# Nanobody mutations at the surface of an ABM domain

The target was an ABM domain-containing protein from Actinomycetes: MSVIVSVKIFGDTNVFTRSLEERADEYREISGRGRAQGAIHHQFAVGDGFILVIDEWESAAAFEKFFSDPELNAFIGSVGGDPNAAPEITVGESIDSPDKF

The starting nanobody, numbered sequentially rather than by an antibody scheme, was: DVQLVESGGGLVQAGGSLRLSCAASGFTGRILLQYWGRQAPGKGREWVSGINGRGDVIAYASSVKGRFTISRDNAKNTLYLQMNNLKPEDTALYYCARIDLDDYSAKTYWGQGTQVTVSS

Folding the sequences together gives this model.
């Protein structure tokens, strides 16, 4: 049963959004590793002082293993993540519904 | 009551070695990630090295790779940073950080740091 994961990362959203263009190859490499390790869907949204990461993963364990990578932690800090604010993580099991698309 | 306490800093000559310790107490959560950072006077924070909660994935900043070694002693609840071949540019306040995962939430904890000064 796959899981839906929400990660809210506090930080400098201008640094983040510039990095999407300036460091695009790094993002592609990271997402490629994620897909190889069980990521099904990956998407960013930007809010006021935070980035929202919305993922689907084959399992919560697969997400945890990938997200615990210390190189990923360093990368997040380098693209505007606030080292003083813990990310907020929410995980739920994916379920069917008649309105799903 | 949780605490992270760094120790082992000091004054050392270039080429010398130090071992930093980060003793943890009062934690009940599961470790997601631990790492060392440093901050030189008047500079921003620099990530130095990290280790995941399982202990099987380790990474280093390029500036310290080959010279520094991160390790963890779970029995003593202590994170280490062995620093060899120290250079004046390694002078900084070194701090440890710990990210715990508790069910569906994460929390980051910081130590207050230990000073490392490398004289030329």

All structures and binding outcomes described here were computed, and none was measured.

## The CDR contacts with the target's helices and strand

Round 1 tested L33V+A106S. In the binder's CDR1, L33 had rested against target P70 and N73, while A106 in CDR3 had packed on the target's strand residue I89. The pair appeared inconsequential for predicted binding, so the starting design remained the current lead.

Binder S106 kept the packing and hydrogen-bonded to the backbone of target I89, and binder I99 and L101 gained contacts with target P87 and I89, respectively. However, the shorter V33 only grazed target S68, and binder W110 lost its packing on target P83 and N84. Gains and losses may have cancelled.

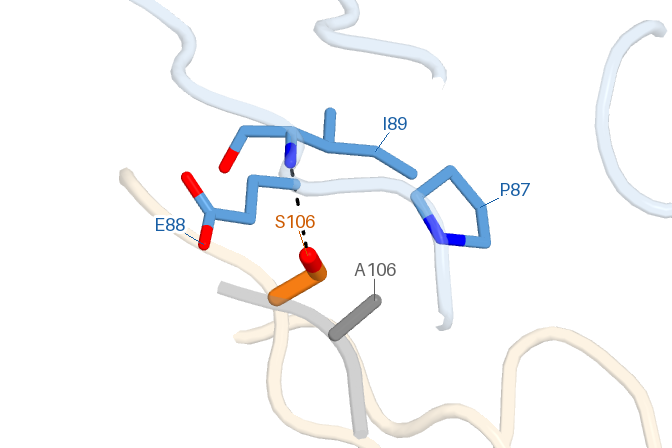
A106S beside target P87, E88 and I89, with the old side chain in gray, the new one in orange and the target's residues in blue. Here and below, any dashes link polar atoms that lie close in one sampled model; the text counts only contacts that most of the models share.

Round 2 made R30K+L32T in CDR1. Binder R30 had formed a salt bridge with target E64, and L32 had lain against target F67 and S68. With these mutations, binding was expected to weaken, and they were dropped. The complex could not be modelled with confidence, so the new contacts were unknown. Lysine kept the charge with less reach, and threonine offered less hydrophobic surface than leucine. Either could have mattered.

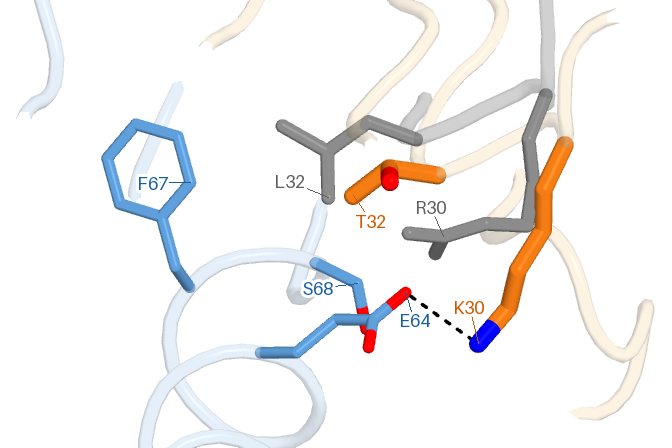
R30K+L32T with target E64, F67 and S68.

Round 3 moved to CDR2 with I51M+A59H. Binder I51 had only brushed target P70, whereas A59 had packed against target P70 and E71. The variant behaved as a poorer binder in the predictions and was set aside. No reliable pose emerged. A histidine ring may have been too large for the space alanine occupied, although its effect could not be separated from the methionine's.

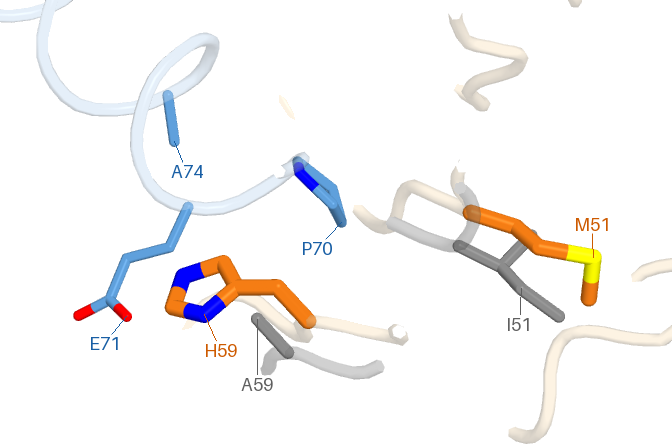
I51M+A59H with target P70, E71 and A74.

Round 4 combined G50Q+A106V. Binder G50 had made marginal contact with target P70, and A106 had sat against target I89. The computed outcome was a less stable complex, which left the current lead in place. The variant's placement was uncertain. Both mutations added bulk near the target, so crowding at either site was plausible.

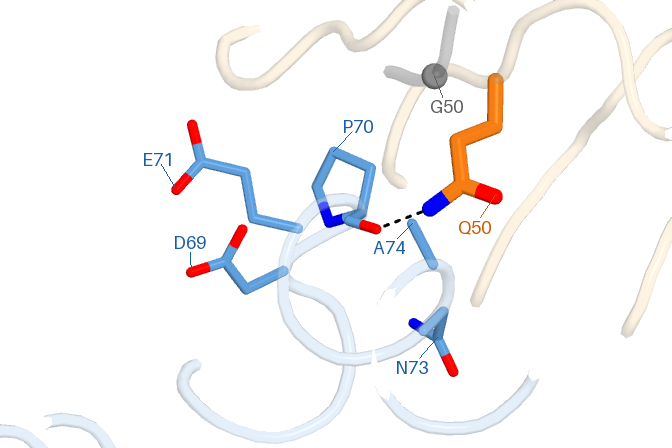
G50Q near target D69, P70, E71, N73 and A74.

Round 5 tested R30I alone, replacing the arginine that had paired with target E64. The mutation was predicted to destabilize binding and was not kept. Although there was no trustworthy structure to inspect, isoleucine's side chain could offer a carboxylate neither a charge nor a hydrogen bond. This suggested that target E64 favored a polar partner at binder position 30.

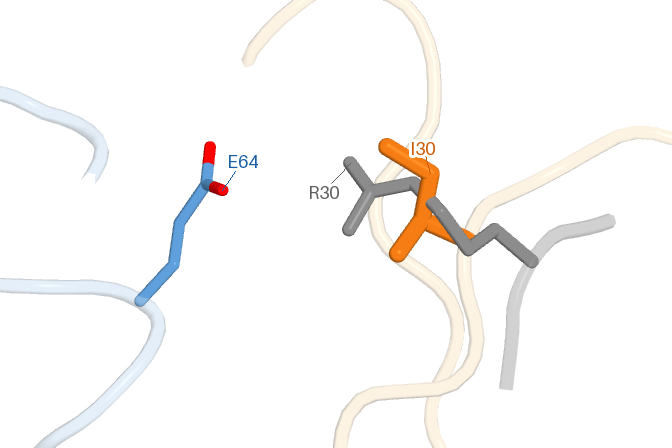
R30I with target E64.

Round 6 applied A106S by itself, at the alanine that had packed on target I89. The prediction was an improvement, and this variant became the current lead.

Binder S106 still packed there, and both its backbone and its hydroxyl hydrogen-bonded to the backbone of target I89. Binder L101 also reached that residue. These gains apparently outweighed the packing lost between binder L32 and target F67, binder Y104 and target V91, and binder W110 and target P83. Serine probably suited the strand because it was small enough to approach the backbone and polar enough to bond with it. The comparison also implied that L33V had offset this benefit in round 1.

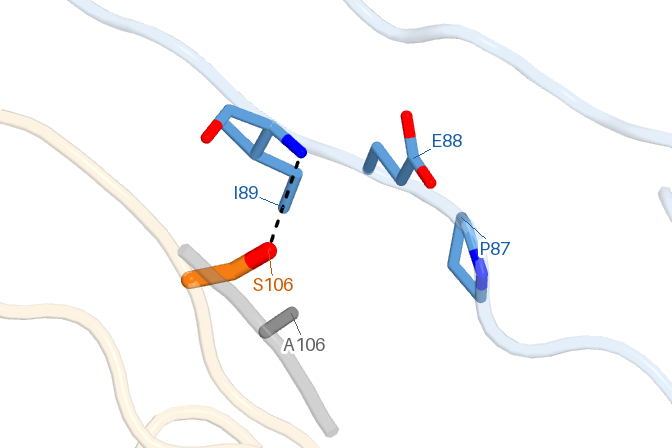
A106S against target P87, E88 and I89.

Round 7 introduced L32R+A59H. In the current lead, L32 had packed on target E64 and S68, and A59 on target P70 and E71. The pair appeared severely detrimental to predicted binding and was discarded. No dependable pose was available to explain why. Any attraction between arginine and the acidic target E64 was apparently not enough. Both variants containing A59H had now fared badly, which cast suspicion on that mutation without isolating it.

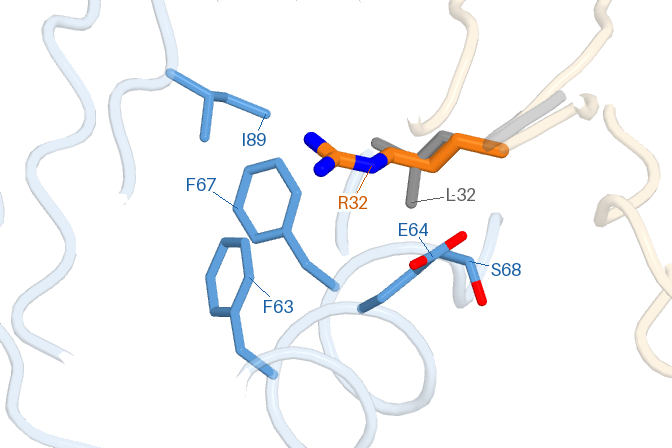
L32R, with the variant laid onto the earlier design's pose, among target F63, E64, F67, S68 and I89.

## CDR3 along the strand, and the binder residues facing target P70

Round 8 tested I58T+Y104G. Binder I58 had scarcely touched target P70, and Y104 had shared a backbone-to-backbone hydrogen bond with target V91. With the pair applied, binding was expected to strengthen, and both mutations joined A106S in the current lead.

Binder T58 remained peripheral, G104 kept the bond to target V91, and S106 gained a hydrogen bond to the backbone of target P87. The tyrosine ring was thus dispensable for the backbone pairing. Glycine's flexibility may have let CDR3 settle along the strand, but a contribution from I58T could not be excluded.

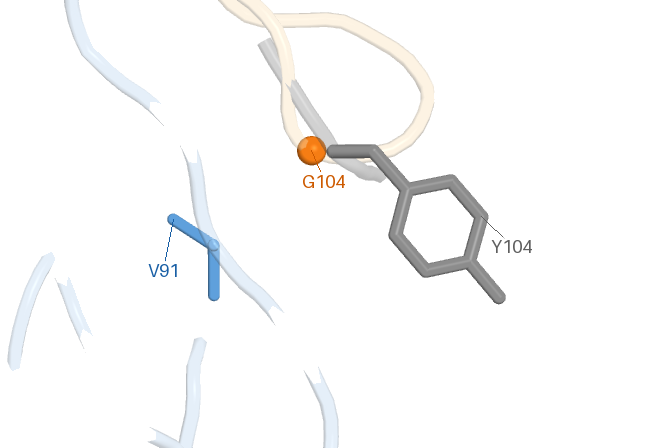
Y104G beside target V91.

Round 9 made G104P, at the glycine whose backbone had bonded to target V91. The variant behaved as a badly compromised binder in the model, so glycine stayed.

Binder P104 held no steady contact with the target, and the damage spread along the loop. Binder S106 lost its bond to target P87 and its backbone pairing with target I89, and binder L101 no longer packed on the latter. Proline, with no amide hydrogen and a ring that restricts the backbone, was probably incompatible with this strand-like arrangement.

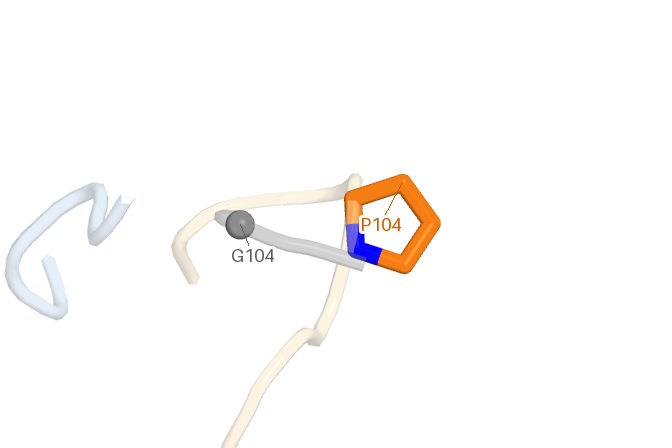
G104P, with the old binder laid onto the new pose and no target residue close enough to be drawn.

Round 10 tried L33F+G104D. Binder L33 had lain against target P70 and N73, while G104 had paired with the backbone of target V91. The predicted outcome was a greatly destabilized complex, and neither mutation was retained. The binder could not be placed reliably. Phenylalanine may have crowded the helix, or aspartate may have brought an unwelcome charge near the hydrophobic target V91.

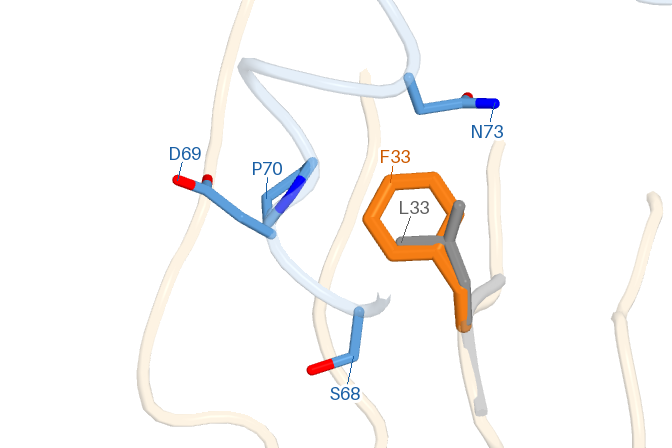
L33F, with the variant laid onto the earlier design's pose, near target S68, D69, P70 and N73.

Round 11 examined S105G, at a CDR3 serine that had only skimmed target I89. The computed verdict was weaker binding, and the current lead stood. Binder G105 touched that residue just as lightly, and framework W47 gained packing on target P70, so the contacts did not explain the loss. One possibility was that consecutive glycines made the loop more costly to order on binding.

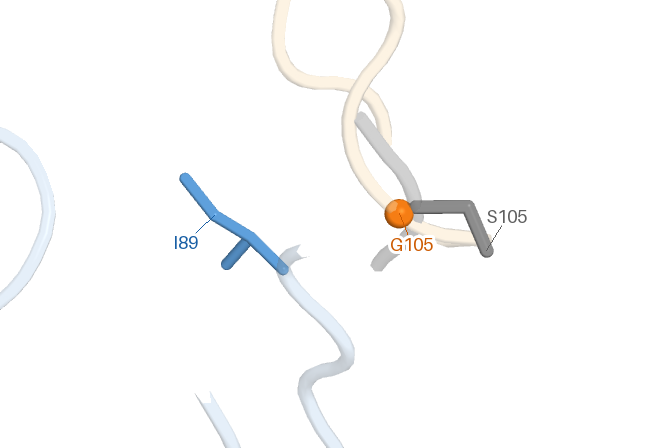
S105G next to target I89.

Round 12 introduced I51W+S106W. Binder I51 had been at the fringe of target P70, while S106 had packed on target I89 and bonded to the backbones of target P87 and I89. The prediction amounted to a large setback, and the variant was dropped. It gave no convincing pose. Tryptophan at 106 removed the hydroxyl and probably could not fit against the strand, though tryptophan at 51 might also have disturbed the nanobody's own packing.

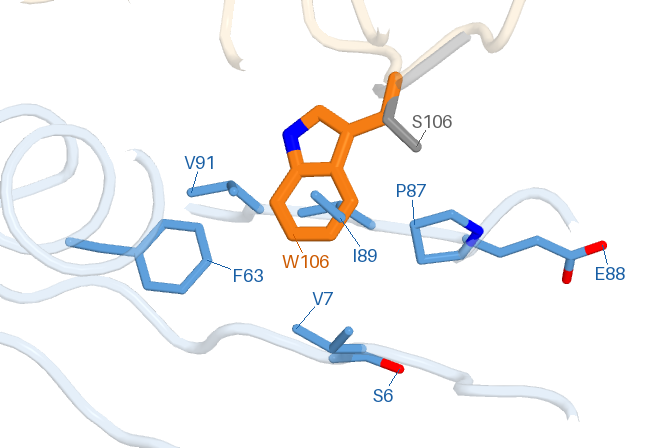
S106W, with the variant laid onto the earlier design's pose, among target S6, V7, F63, P87, E88, I89 and V91.

Round 13 tested G50A, at the CDR2 glycine that had lightly touched target P70. The mutation appeared detrimental to modelled binding and was not carried forward. Binder A50 and N52 both gained packing on target P70, so the contacts alone did not account for the result. Together with the G50Q variant, it suggested that even a methyl group here might strain the binder or shift its seating on the helix. More contact did not guarantee a better design.

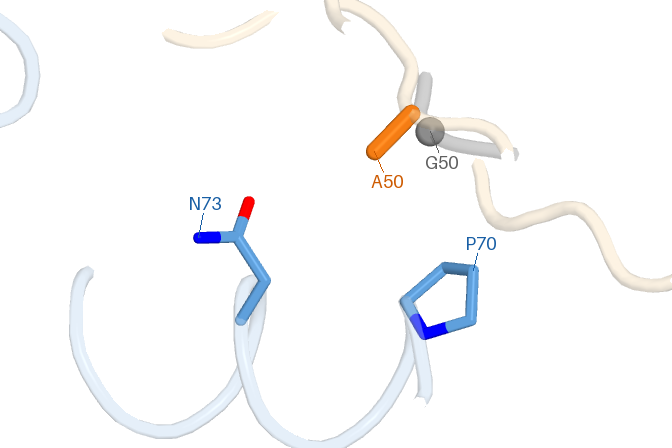
G50A with target P70 and N73.

## Side chains around target E64, I89 and T90

Round 14 made L101M in CDR3. The leucine had spanned target E64 on a helix and target I89 on the strand. With methionine in place, binding was expected to tighten, and the variant became the current lead.

Binder M101 packed on the same residues, while S106 lost its hydrogen bond to target P87, so no new contact explained the gain. The longer, unbranched methionine may simply have fitted better between helix and strand.

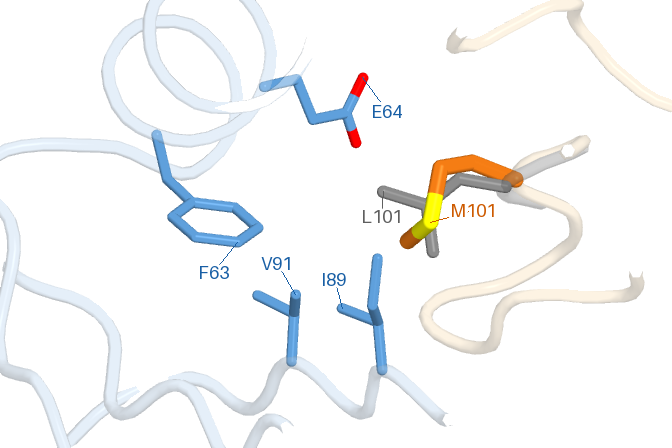
L101M among target F63, E64, I89 and V91.

Round 15 combined Y35F+S105E. Both binder residues had made only glancing contact, Y35 with target N73 and S105 with target I89. The variant behaved as an improved binder in the predictions and took over as the current lead.

Binder F35 stayed marginal, but E105 now packed against target T90 and hydrogen-bonded to it. Glutamate's reach and its ability to accept hydrogen bonds offered a likely explanation. Neither mutation was tested alone, however, so removing the tyrosine hydroxyl may also have helped.

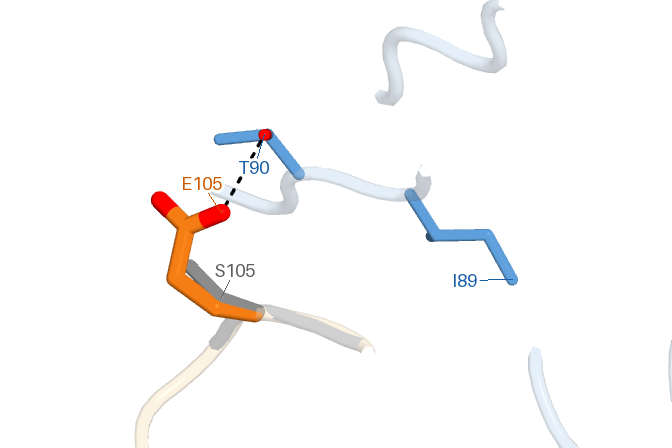
S105E beside target I89 and T90.

Round 16 tested R30H, at the arginine that had kept its salt bridge with target E64. The computed outcome left the stability of the complex about unchanged, and the current lead retained arginine. Binder H30 formed a hydrogen bond with target E64 in place of the salt bridge. Set against R30I, this suggested that a well-placed polar contact could suffice there.

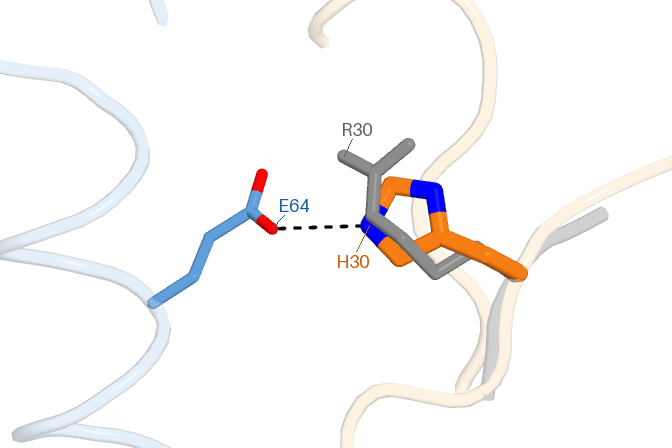
R30H with target E64.

## The interface as a whole

The best design was the one from round 15, carrying Y35F+I58T+L101M+Y104G+S105E+A106S. It was predicted to bind far better than the starting nanobody, and its interface was modelled with confidence.

Its sequence was: DVQLVESGGGLVQAGGSLRLSCAASGFTGRILLQFWGRQAPGKGREWVSGINGRGDVTAYASSVKGRFTISRDNAKNTLYLQMNNLKPEDTALYYCARIDMDDGESKTYWGQGTQVTVSS

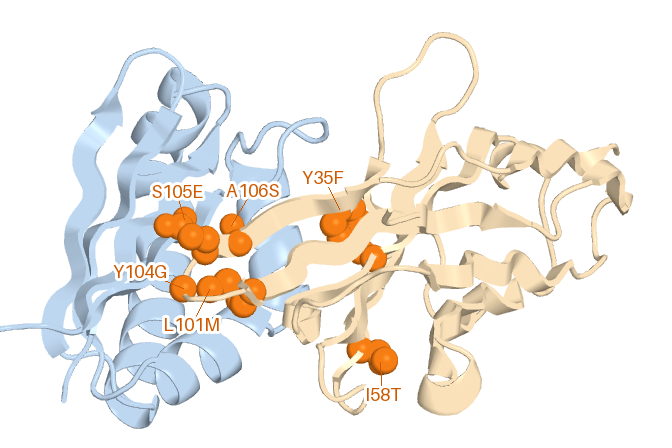
The whole final complex, with the target in pale blue, the binder in pale orange and the side chains that differ from the start as orange spheres.

Along the target's strand, the predictions favored a CDR3 that paired backbone to backbone, through binder G104 with target V91 and binder S106 with target I89. The clearest gains, each isolated by a single mutation, came from a small hydroxyl-bearing side chain at binder position 106 and a flexible hydrophobic one at 101. Glycine at 104 and a glutamate at 105 reaching target T90 were also favored, though each arrived with another mutation.

On the helices, the predictions favored arginine or histidine at binder position 30 as a polar partner for target E64. They also supported keeping binder L32 against target E64 and S68, binder L33 against target P70 and N73, and the small binder residues G50 and A59 near target P70. The evidence for positions 32, 33 and 59 came only from paired mutations. Other contacts, including those of framework R45 and W110 with the target loop around N84, were never tested by mutating those residues.

The changes to avoid, according to the predictions, were proline at binder position 104, glycine at 105 beside G104, a nonpolar residue such as isoleucine at 30, and even a small side chain at 50. Less certainly, they also disfavored aspartate at 104 and added bulk at 32, 33, 51, 59 or 106.